Mutating an antibody against a HicB-like antitoxin

Target, a HicB-like antitoxin domain-containing protein from Pseudoramibacter alactolyticus (possibly a single domain of it): MSRQYSYPAVFDIHPTFFTITFPDLPIEPIRFAAEEIAESFDHAATVLGNYISESLIFGTPLPEPTPLTDLPLTSAQKGVMITISEVL

Starting antibody Fv: VH: EVQLVESGGGLVQPGGSLRLSCVASGLTSSLSLTSWVRQAPGKGLEWVSAILSYGGRTYYSDSVKGRFTISRDSSMNTLYLQMDSLRVEDTAVYFCARGVLFDSPSPRRYSSAIAYWGQGTLVTVSS VL: QSVVTQPPSVSAAPGQKVTISCSGGSFNLANRRISWYQQLPGTAPKLLIYDNSKRPSGIPDRFSGSKSGTSATLDITGLQTGDEADYYCGTTDSKTKSNVFGGGTKLTVL

The predicted pose of the binder on its target:
């Protein structure tokens, strides 16, 4: 059975860079140059996967993810669900 | 089936270095922890170091922090332990060990336990 | 010594029952998930119990685990000479991001 974990990520967009944050999780913002958009998705998934794996293994509770529609986004921000999957 | 085979143990002088390898087969889960666990002669089990299968975050016991480095070859299912500045108290059988995240449905909860163990490789640190 | 304490040794005759304890003192086990490992002489450890009381496939039901408050136990009934081994409890520590083993218990079958 595969397990899926999804959390919203907020892309905060600036002229030459952007940052990615996870509003539900205590993960430090990740900064990228504007041209690094493709790399940013893989990196965000890796960071999320590390956090989820560590939490499950060591017994830290995982919060319920906030729906994208509930995020208080500004016009400079975009919300994206980041999903990781595990096949058992 | 999951199999773990360690190699690289041997005799080394204090201050020396050694690199252990663990070749894994049959692993399919990406949310797990692969560890080195050691056992000094006549003593109990001591967890040494671990690496997450997903994303590769690493962890070390205080007794080896700064001297040992865990790593993996993502293309070859091989785990490594680089041991530098070896001391006599590092003498032990070193086991490669793979955790499994068990999932219980009522109520839904997760637990980690070390389901797979290799047979160990002996490291002796002596003059 | 380990922060998780086990008796150093236990013994009983074939066919009898033993109980091996695992406790943490200030390392509180109440909310932790306990595993148990058997190490036969000269061999690698083997998982006997996970999640306090669950047995992996292939482990006979004469091995049973439980946890009450801050203490965990492994019960072995119908003792056989082949059960003579070292037994370890184990858990995780979310503060230090580590695995923790008890000091081990040598079981002798007399």
């Amino acid at each position: 059975m595969s397990r899926q974990y999804s959390y919203p990520a907020v892309f905060d967009i600036h002229p030459t860079f952007f940052t990615i944050t996870f509003p539900d999780l205590p993960i430090e913002p990740i900064r990228f140059a504007a041209e690094e958009i493709a790399e940013s998705f893989d990196h965000a998934a890796t960071v999320l996967g590390n956090y989820i794996s560590e939490s499950l293994i060591f017994g830290t509770p995982l919060p319920e993810p906030t729906p994208l529609t509930d995020l208080p986004l500004t016009s400079a921000q975009k919300g994206v669900m980041i999903t990781i999957s595990e096949v058992l | 089936e999951v199999q773990l085979v360690e190699s690289g143990g041997g005799l080394v002088q204090p201050g020396g270095s050694l690199r252990l390898s663990c070749v894994a087969s049959g692993l399919t889960s990406s949310l797990s922890l692969t560890s080195w666990v050691r056992q000094a002669p006549g003593k109990g089990l001591e967890w040494v170091s671990a690496i997450l299968s997903y994303g590769g975050r690493t962890y070390y016991s205080d007794s080896v922090k700064g001297r040992f480095t865990i790593s993996r070859d993502s293309s070859m299912n091989t785990l490594y332990l680089q041991m530098d500045s070896l001391r006599v108290e590092d003498t032990a059988v070193y086991f490669c060990a793979r955790g499994v995240l068990f999932d219980s449905p009522s109520p839904r909860r997760y637990s980690s336990a070390i389901a797979y163990w290799g047979q160990g490789t002996l490291v002796t640190v002596s003059s | 010594q380990s922060v998780v304490t086990q008796p150093p040794s236990v013994s009983a005759a074939p066919g009898q029952k033993v109980t091996i304890s695992c406790s943490g003192g200030s390392f509180n086990l109440a909310n932790r998930r306990i595993s148990w490992y058997q190490q036969l002489p000269g061999t690698a450890p083997k998982l006997l119990i996970y999640d306090n009381s669950k047995r992996p496939s292939g482990i006979p039901d004469r091995f049973s685990g439980s946890k009450s408050g801050t203490s965990a136990t492994l019960d072995i009934t119908g003792l056989q000479t082949g059960d003579e081994a070292d037994y370890y409890c184990g858990t995780t520590d979310s503060k230090t991001k580590s695995n923790v083993f008890g000091g081990g218990t040598k079981l002798t079958v007399l």

The site centers on a helical stretch of the target from A45 to F58, which includes acidic E54 and hydrophobic L56, I57 and F58. Nearby lie R3, Y5, the loop from G59 to E64 and the C-terminal residues I84 to L88. Antibody residues carry H: for the heavy chain or L: for the light chain, and target residues have no prefix. Numbering is sequential along each chain.

Every structure and outcome here is a computed prediction, with nothing measured in a lab. Each variant is made from, and compared with, the best design so far, called the template.

1. What happens with G to N at position H:55 and Y to W at position H:59, both in CDR-H2? Result: The calculation strongly disfavors the pair, and the template stays. H:Y59 hydrogen-bonds to E54 and rests against E54 and F58, while H:G55 only grazes T46 and N50. The variant cannot be placed reliably. Tryptophan keeps an aromatic surface but lacks the hydroxyl, which may matter, though either mutation could be responsible.

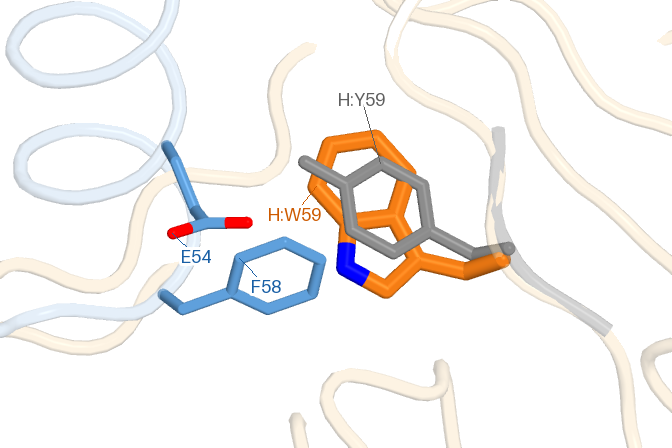
Y to W at H:59 near E54 and F58, overlaid on the template's pose, with the old side chain gray, the new one orange and target residues blue. In every panel, a dashed line is a polar contact in that particular model; the description keeps to bonds found in a majority of the models.

2. How do Y to G at position H:59 and S to G at position L:98 fare? Result: They are disfavored and set aside. No dependable bound structure emerges. L:S98 in CDR-L3 only brushes F58, so the likelier cause is removing the tyrosine that reaches both E54 and F58.

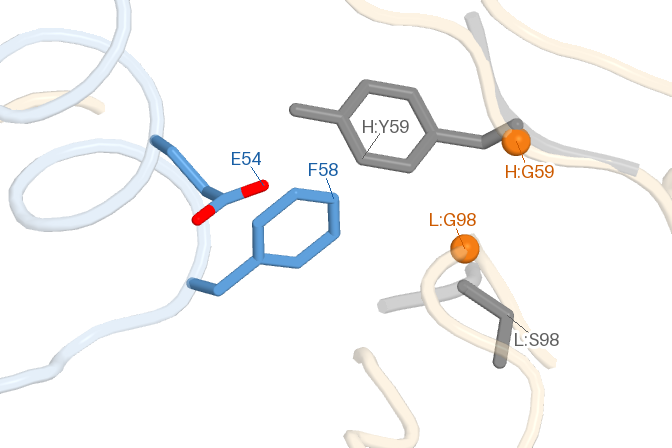
Y to G at H:59 and S to G at L:98, overlaid on the template's pose, with E54 and F58.

3. What about S to P at position H:29 with S to G at position H:30, in CDR-H1? Result: The calculation favors this variant, which becomes the template. The hydrogen bond from H:S29 to E86 disappears, and position H:30 remains at the fringe. However, H:L31 now reaches L56 and I57, and H:L33 reaches F58, while H:Y54 loses its contacts with A45, T46 and I84. Proline restricts a backbone and glycine frees it, so together they may reseat the loop against the hydrophobic patch.

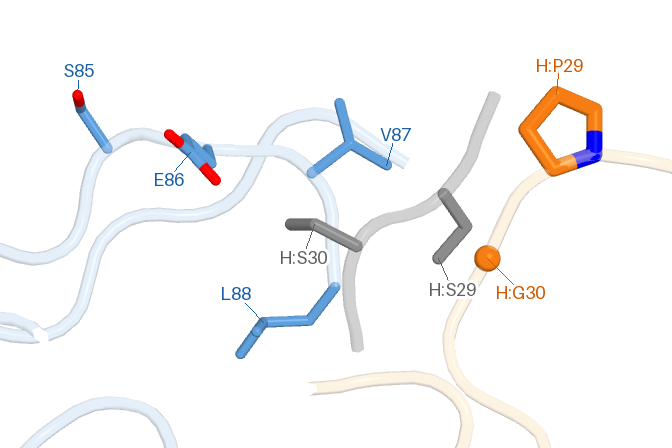
S to P at H:29 and S to G at H:30, beside target residues S85 to L88.

4. What comes of Y to R at position H:59 with S to A at position L:94? Result: The pair is heavily disfavored and is dropped. Both original residues touch F58, and the variant's placement is uncertain. Arginine could in principle pair with E54, but it may be a poor substitute for a ring lying against F58. The alanine's share is unknown.

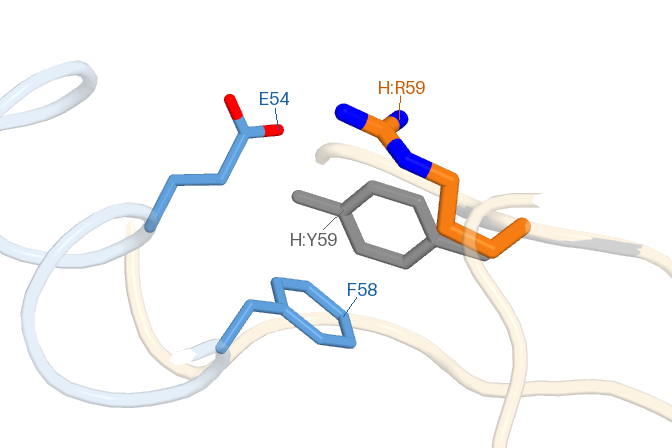
Y to R at H:59, overlaid on the template's pose, with E54 and F58.

5. How does the design respond to Y to V at position H:59 and S to E at position H:112? Result: It is strongly disfavored, so the template holds. The model finds no trustworthy complex. Valine cannot supply tyrosine's hydrogen bond to E54. In CDR-H3, H:S112 touches I57 and hydrogen-bonds to its backbone, a snug spot that probably suits a larger, charged glutamate poorly.

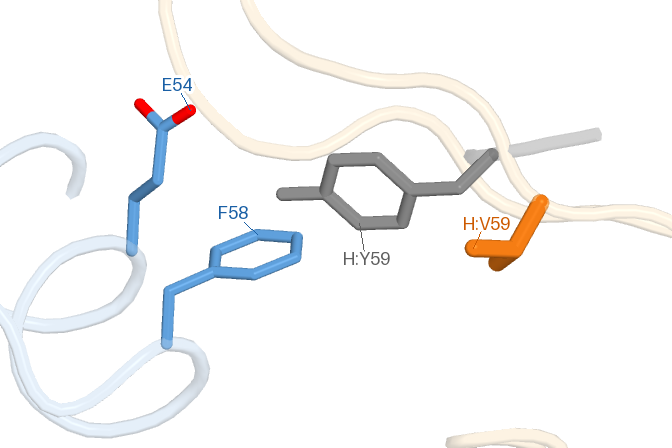
Y to V at H:59, shown with E54 and F58.

6. What follows from L to I at position H:31 and G to M at position H:99? Result: This variant is favored by the calculation and takes over as the template. In CDR-H3, glycine scarcely meets I57, whereas methionine lays a flexible, nonpolar side chain against it. H:I31 keeps S53 and I57 but exchanges L56 and L88 for E86. Fuller coverage of I57 is a plausible reason, though neither mutation is tested alone.

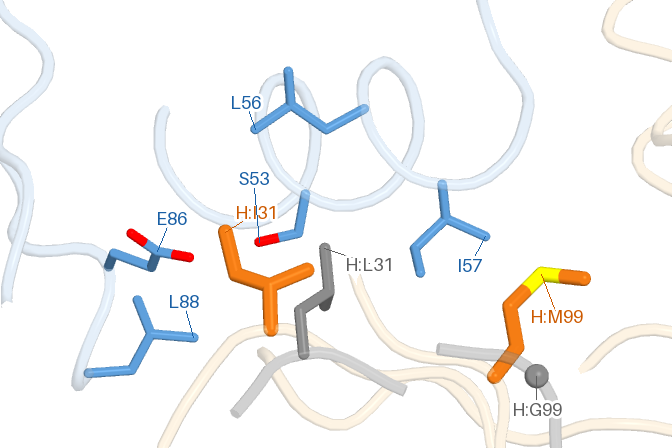
L to I at H:31 and G to M at H:99, with S53, L56, I57, E86 and L88.

7. What is the effect of M to V at position H:99 and S to V at position L:94? Result: The calculation disfavors them, and neither is kept. The valines still touch I57 and F58, respectively. Elsewhere, H:L52 loses I57, and H:Y54 trades N50 for I84. Valine's rigid, branched shape may alter the fit, but the contacts give no clear explanation.

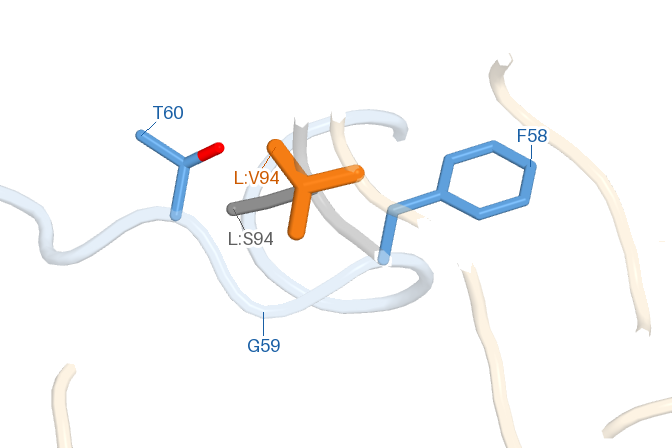
S to V at L:94, beside F58, G59 and T60.

8. What if Y to N at position H:54 accompanies Y to V at position H:59? Result: The variant is disfavored by a wide margin and is discarded. In the template, H:Y54 again hydrogen-bonds to the A45 backbone and lies against T46, G49, N50 and L88, while H:Y59 holds E54 and F58. With both rings gone, no reliable arrangement is found, perhaps because the smaller side chains cover too little of the helix.

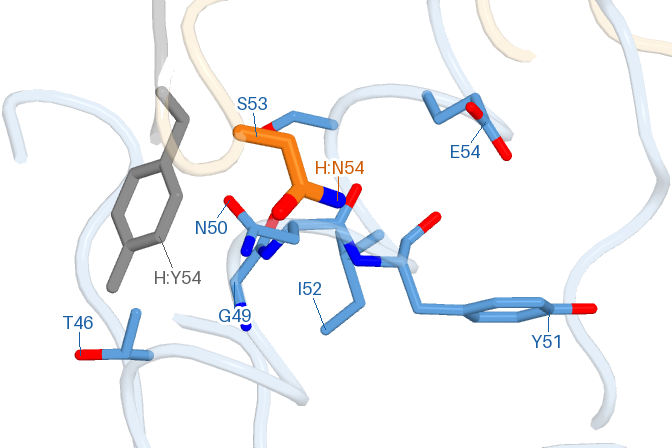
Y to N at H:54, overlaid on the template's pose, with T46 and the stretch from G49 to E54.

9. Where do L to I at position H:33 and Y to G at position H:59 lead? Result: They are strongly disfavored, leaving the template in place. The binding mode becomes uncertain. H:L33 spans I57 and F58, and isoleucine branches closer to the backbone, which could change that fit. Losing H:Y59 may be enough, however, since every variant that replaces it fares worse.

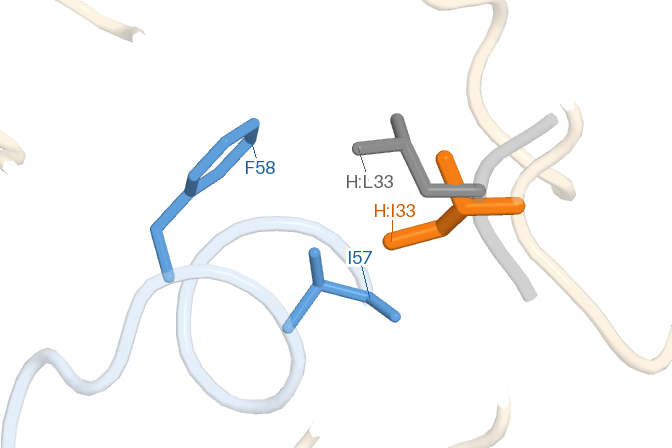
L to I at H:33, overlaid on the template's pose, with I57 and F58.

10. How do Y to I at position H:54 and R to N at position H:108 compare? Result: The calculation is about neutral, and the template is retained. H:I54 touches G49 and I84 but gives up the hydrogen bond to A45. In CDR-H3, the arginine makes only glancing contacts, whereas H:N108 hydrogen-bonds to the G59 backbone and meets P61. H:G56 gains a backbone hydrogen bond to N50, while H:L33 and L:T92 lose interactions with F58. Gains and losses seem to cancel.

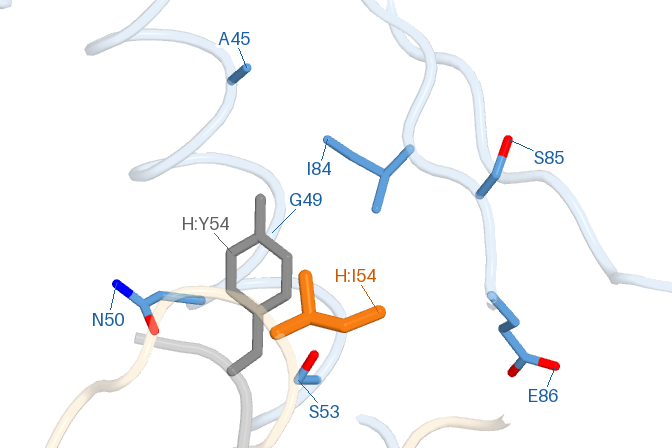
Y to I at H:54, with A45, G49, N50, S53 and I84 to E86.

11. What do Y to L at position H:110 and R to K at position L:32 bring? Result: The pair is favored, giving a new template. H:Y110 touches R3, Y5 and L56 and hydrogen-bonds to R3, while leucine keeps only the nonpolar contact with L56. H:I31 moves from E86 to V87, forming a backbone-to-backbone hydrogen bond there. The smaller side chain may let the target's tail settle against CDR-H1. Neither residue at L:32 steadily touches the target, though an indirect effect is possible.

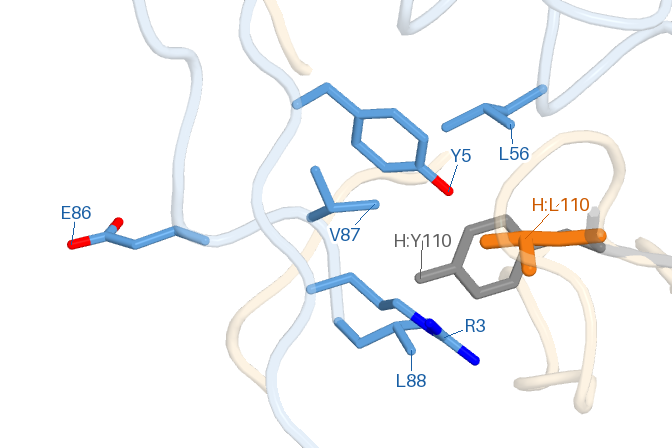
Y to L at H:110, with R3, Y5, L56 and E86 to L88.

12. What happens with P to G at position H:107 and T to I at position L:92? Result: The calculation weighs heavily against them, and the template stands. H:P107 rests against R3 and Y5 and makes a backbone hydrogen bond to Y5, whereas glycine merely skims R3. L:I92 still touches F58 but lacks threonine's hydroxyl to bond with its backbone. H:I31 also loses V87. A looser CDR-H3 and the missing hydrogen bonds could both contribute.

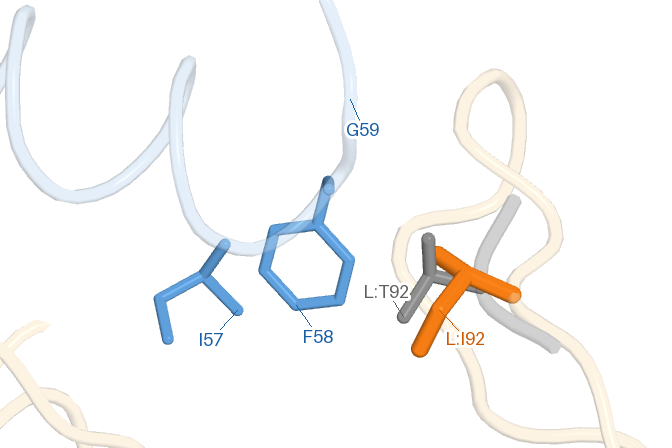
T to I at L:92, beside I57, F58 and G59.

13. What about G to D at position H:30 with L to V at position H:33? Result: This variant is strongly disfavored and goes no further. Where glycine only grazes the tail, H:D30 touches V87 and hydrogen-bonds to its backbone, but H:I31 loses its own hold on V87. The shorter H:V33 keeps I57 and misses F58, and H:L52 loses I57. The new polar contact apparently fails to offset these losses.

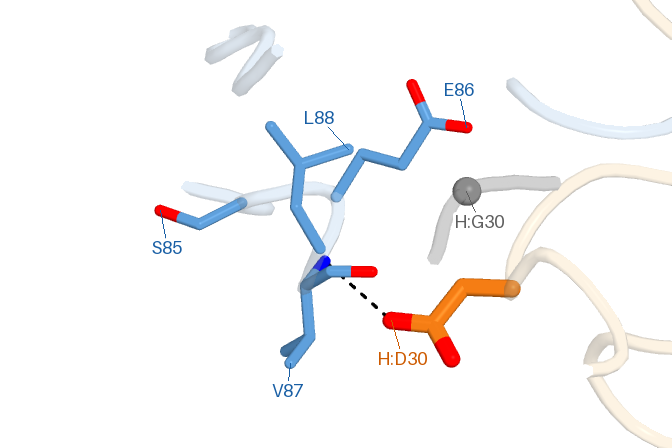
G to D at H:30, beside S85 to L88.

14. How do G to V at position H:30 and I to N at position H:31 fare? Result: They are sharply disfavored, and the template is unchanged. The complex cannot be modelled with confidence. H:I31 lies against S53, I57 and V87, a largely nonpolar setting that probably suits asparagine badly. Valine may also restrict a backbone shape that glycine allows.

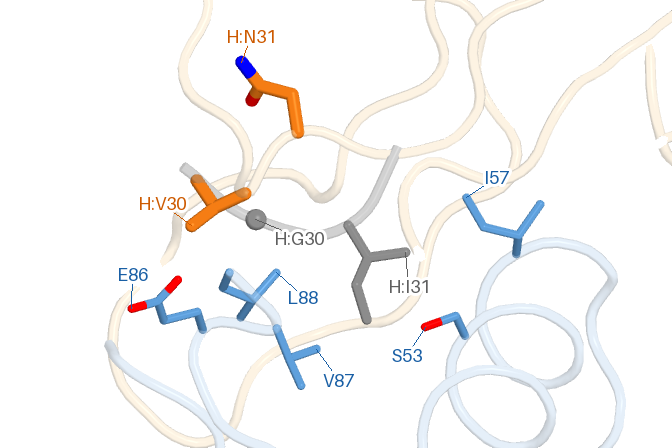
G to V at H:30 and I to N at H:31, overlaid on the template's pose, with S53, I57 and E86 to L88.

15. What comes of S to R at position H:32 and R to Y at position H:57? Result: The calculation strongly disfavors the combination, so it is left behind. H:R57 forms a salt bridge with E54, which neutral tyrosine cannot replace, and H:S32 only brushes I57. The antibody shifts on the target, neither new residue makes a lasting contact, and H:I31 loses I57 and V87. The missing charge pair is a likely factor, although the added bulk at H:32 may contribute.

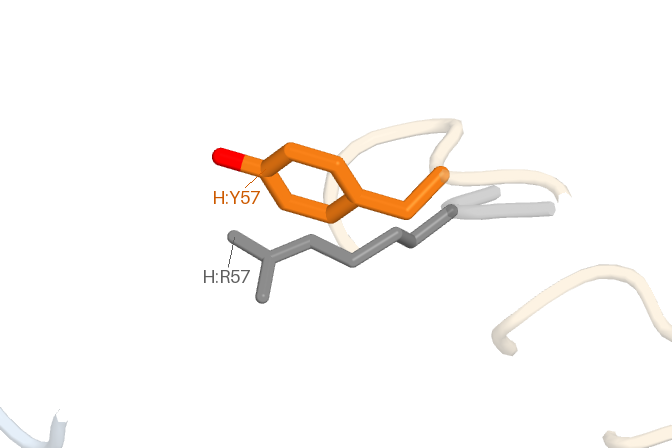
R to Y at H:57, with the template overlaid on the variant's pose and no target residue near enough to draw.

16. What is the effect of G to T at position H:55 and L to A at position H:110? Result: The variant is disfavored and is not adopted. H:T55 adds contact with T46 and a hydrogen bond to N50, and H:A110 still touches L56. The backbone bond to V87 moves from H:I31 to H:G30, and H:L52 loses I57. Alanine may cover L56 too thinly, or threonine may strain CDR-H2.

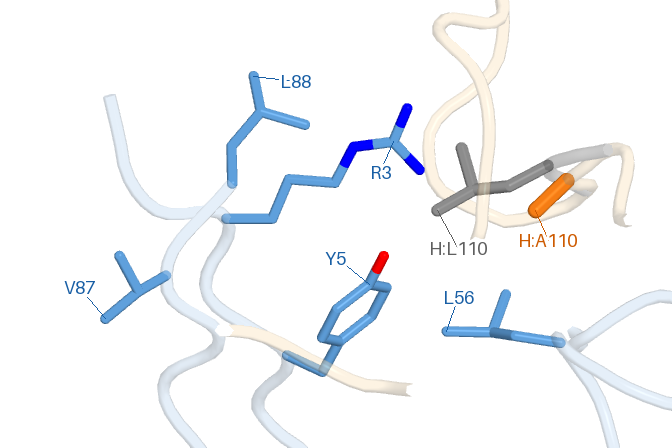
L to A at H:110, with R3, Y5, L56, V87 and L88.

17. What follows from D to W at position H:103 and S to Y at position H:112? Result: The pair is heavily disfavored, and the template remains. No convincing bound structure results. In CDR-H3, H:D103 forms a salt bridge with R3 and touches L88, while H:S112 bonds to the I57 backbone. Tryptophan removes the charge, and either large ring could crowd the interface.

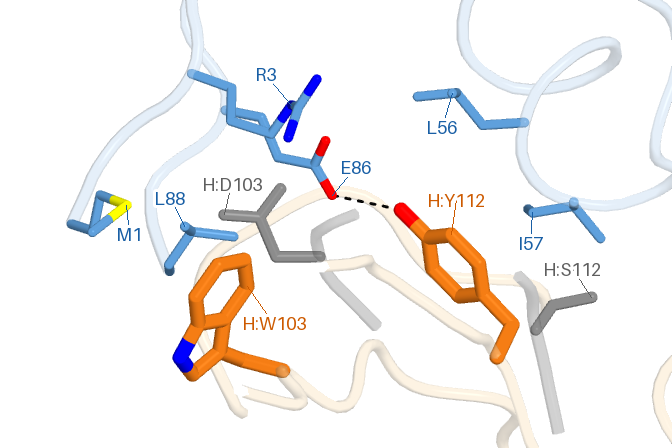
D to W at H:103 and S to Y at H:112, with M1, R3, L56, I57, E86 and L88.

18. How does the design respond to I to L at position H:31 and L to K at position H:52? Result: It is strongly disfavored by the calculation, and both mutations are dropped. The antibody's position becomes uncertain. Earlier templates accommodate leucine at H:31, so suspicion falls on lysine. H:L52 lies against S53, E54 and I57, where burying a charge could be costly despite the neighboring glutamate.

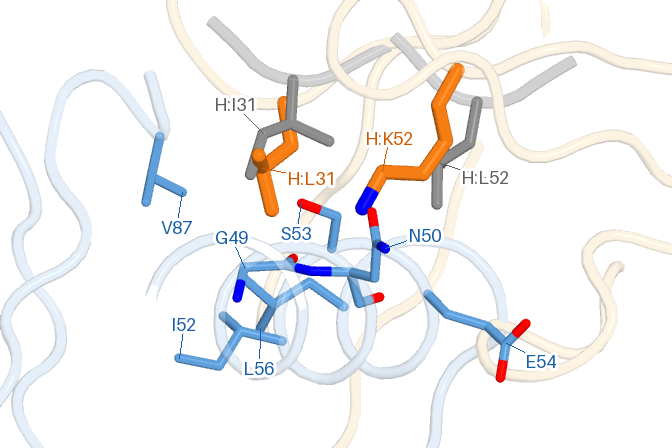
I to L at H:31 and L to K at H:52, overlaid on the template's pose, with G49, N50, I52 to E54, L56 and V87.

The best design is variant 11, which the calculation favors far above the start and models with a confident interface. It carries H:P29, H:G30, H:I31, H:M99, H:L110 and L:K32.

Final sequence: VH: EVQLVESGGGLVQPGGSLRLSCVASGLTPGISLTSWVRQAPGKGLEWVSAILSYGGRTYYSDSVKGRFTISRDSSMNTLYLQMDSLRVEDTAVYFCARMVLFDSPSPRRLSSAIAYWGQGTLVTVSS VL: QSVVTQPPSVSAAPGQKVTISCSGGSFNLANKRISWYQQLPGTAPKLLIYDNSKRPSGIPDRFSGSKSGTSATLDITGLQTGDEADYYCGTTDSKTKSNVFGGGTKLTVL

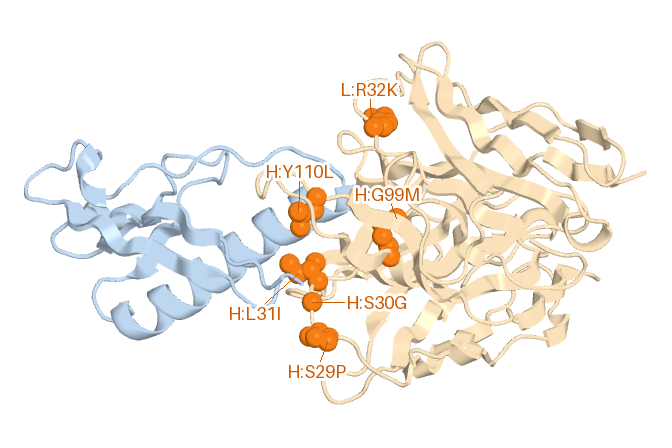
The whole final complex, with the target pale blue, the antibody pale orange and the side chains that differ from the start as orange spheres.

What does this target want from a binder? The predictions favor nonpolar cover over L56, I57 and F58, supplied by H:I31, H:L33, H:L52, H:M99, H:L101 and H:L110. At E54, they favor the positive charge of H:R57 and the hydroxyl of H:Y59, whose ring also meets F58. Small hydroxyl-bearing residues at H:112 and L:92 suit the backbone of I57 and F58. Around the edge, acidic H:D103 pairs with R3, H:P107 rests on Y5, and a CDR-H1 containing H:P29 and H:G30 brings the H:31 backbone to V87. H:54 appears more tolerant, accepting tyrosine or, alongside H:N108, isoleucine.

Because the mutations come in pairs, advice on single positions is inferred. The predictions argue against replacing H:Y59, removing either salt bridge, placing polar or charged side chains at H:31 or H:52, enlarging H:112, or accepting a new hydrogen bond at the rim at the expense of the hydrophobic center.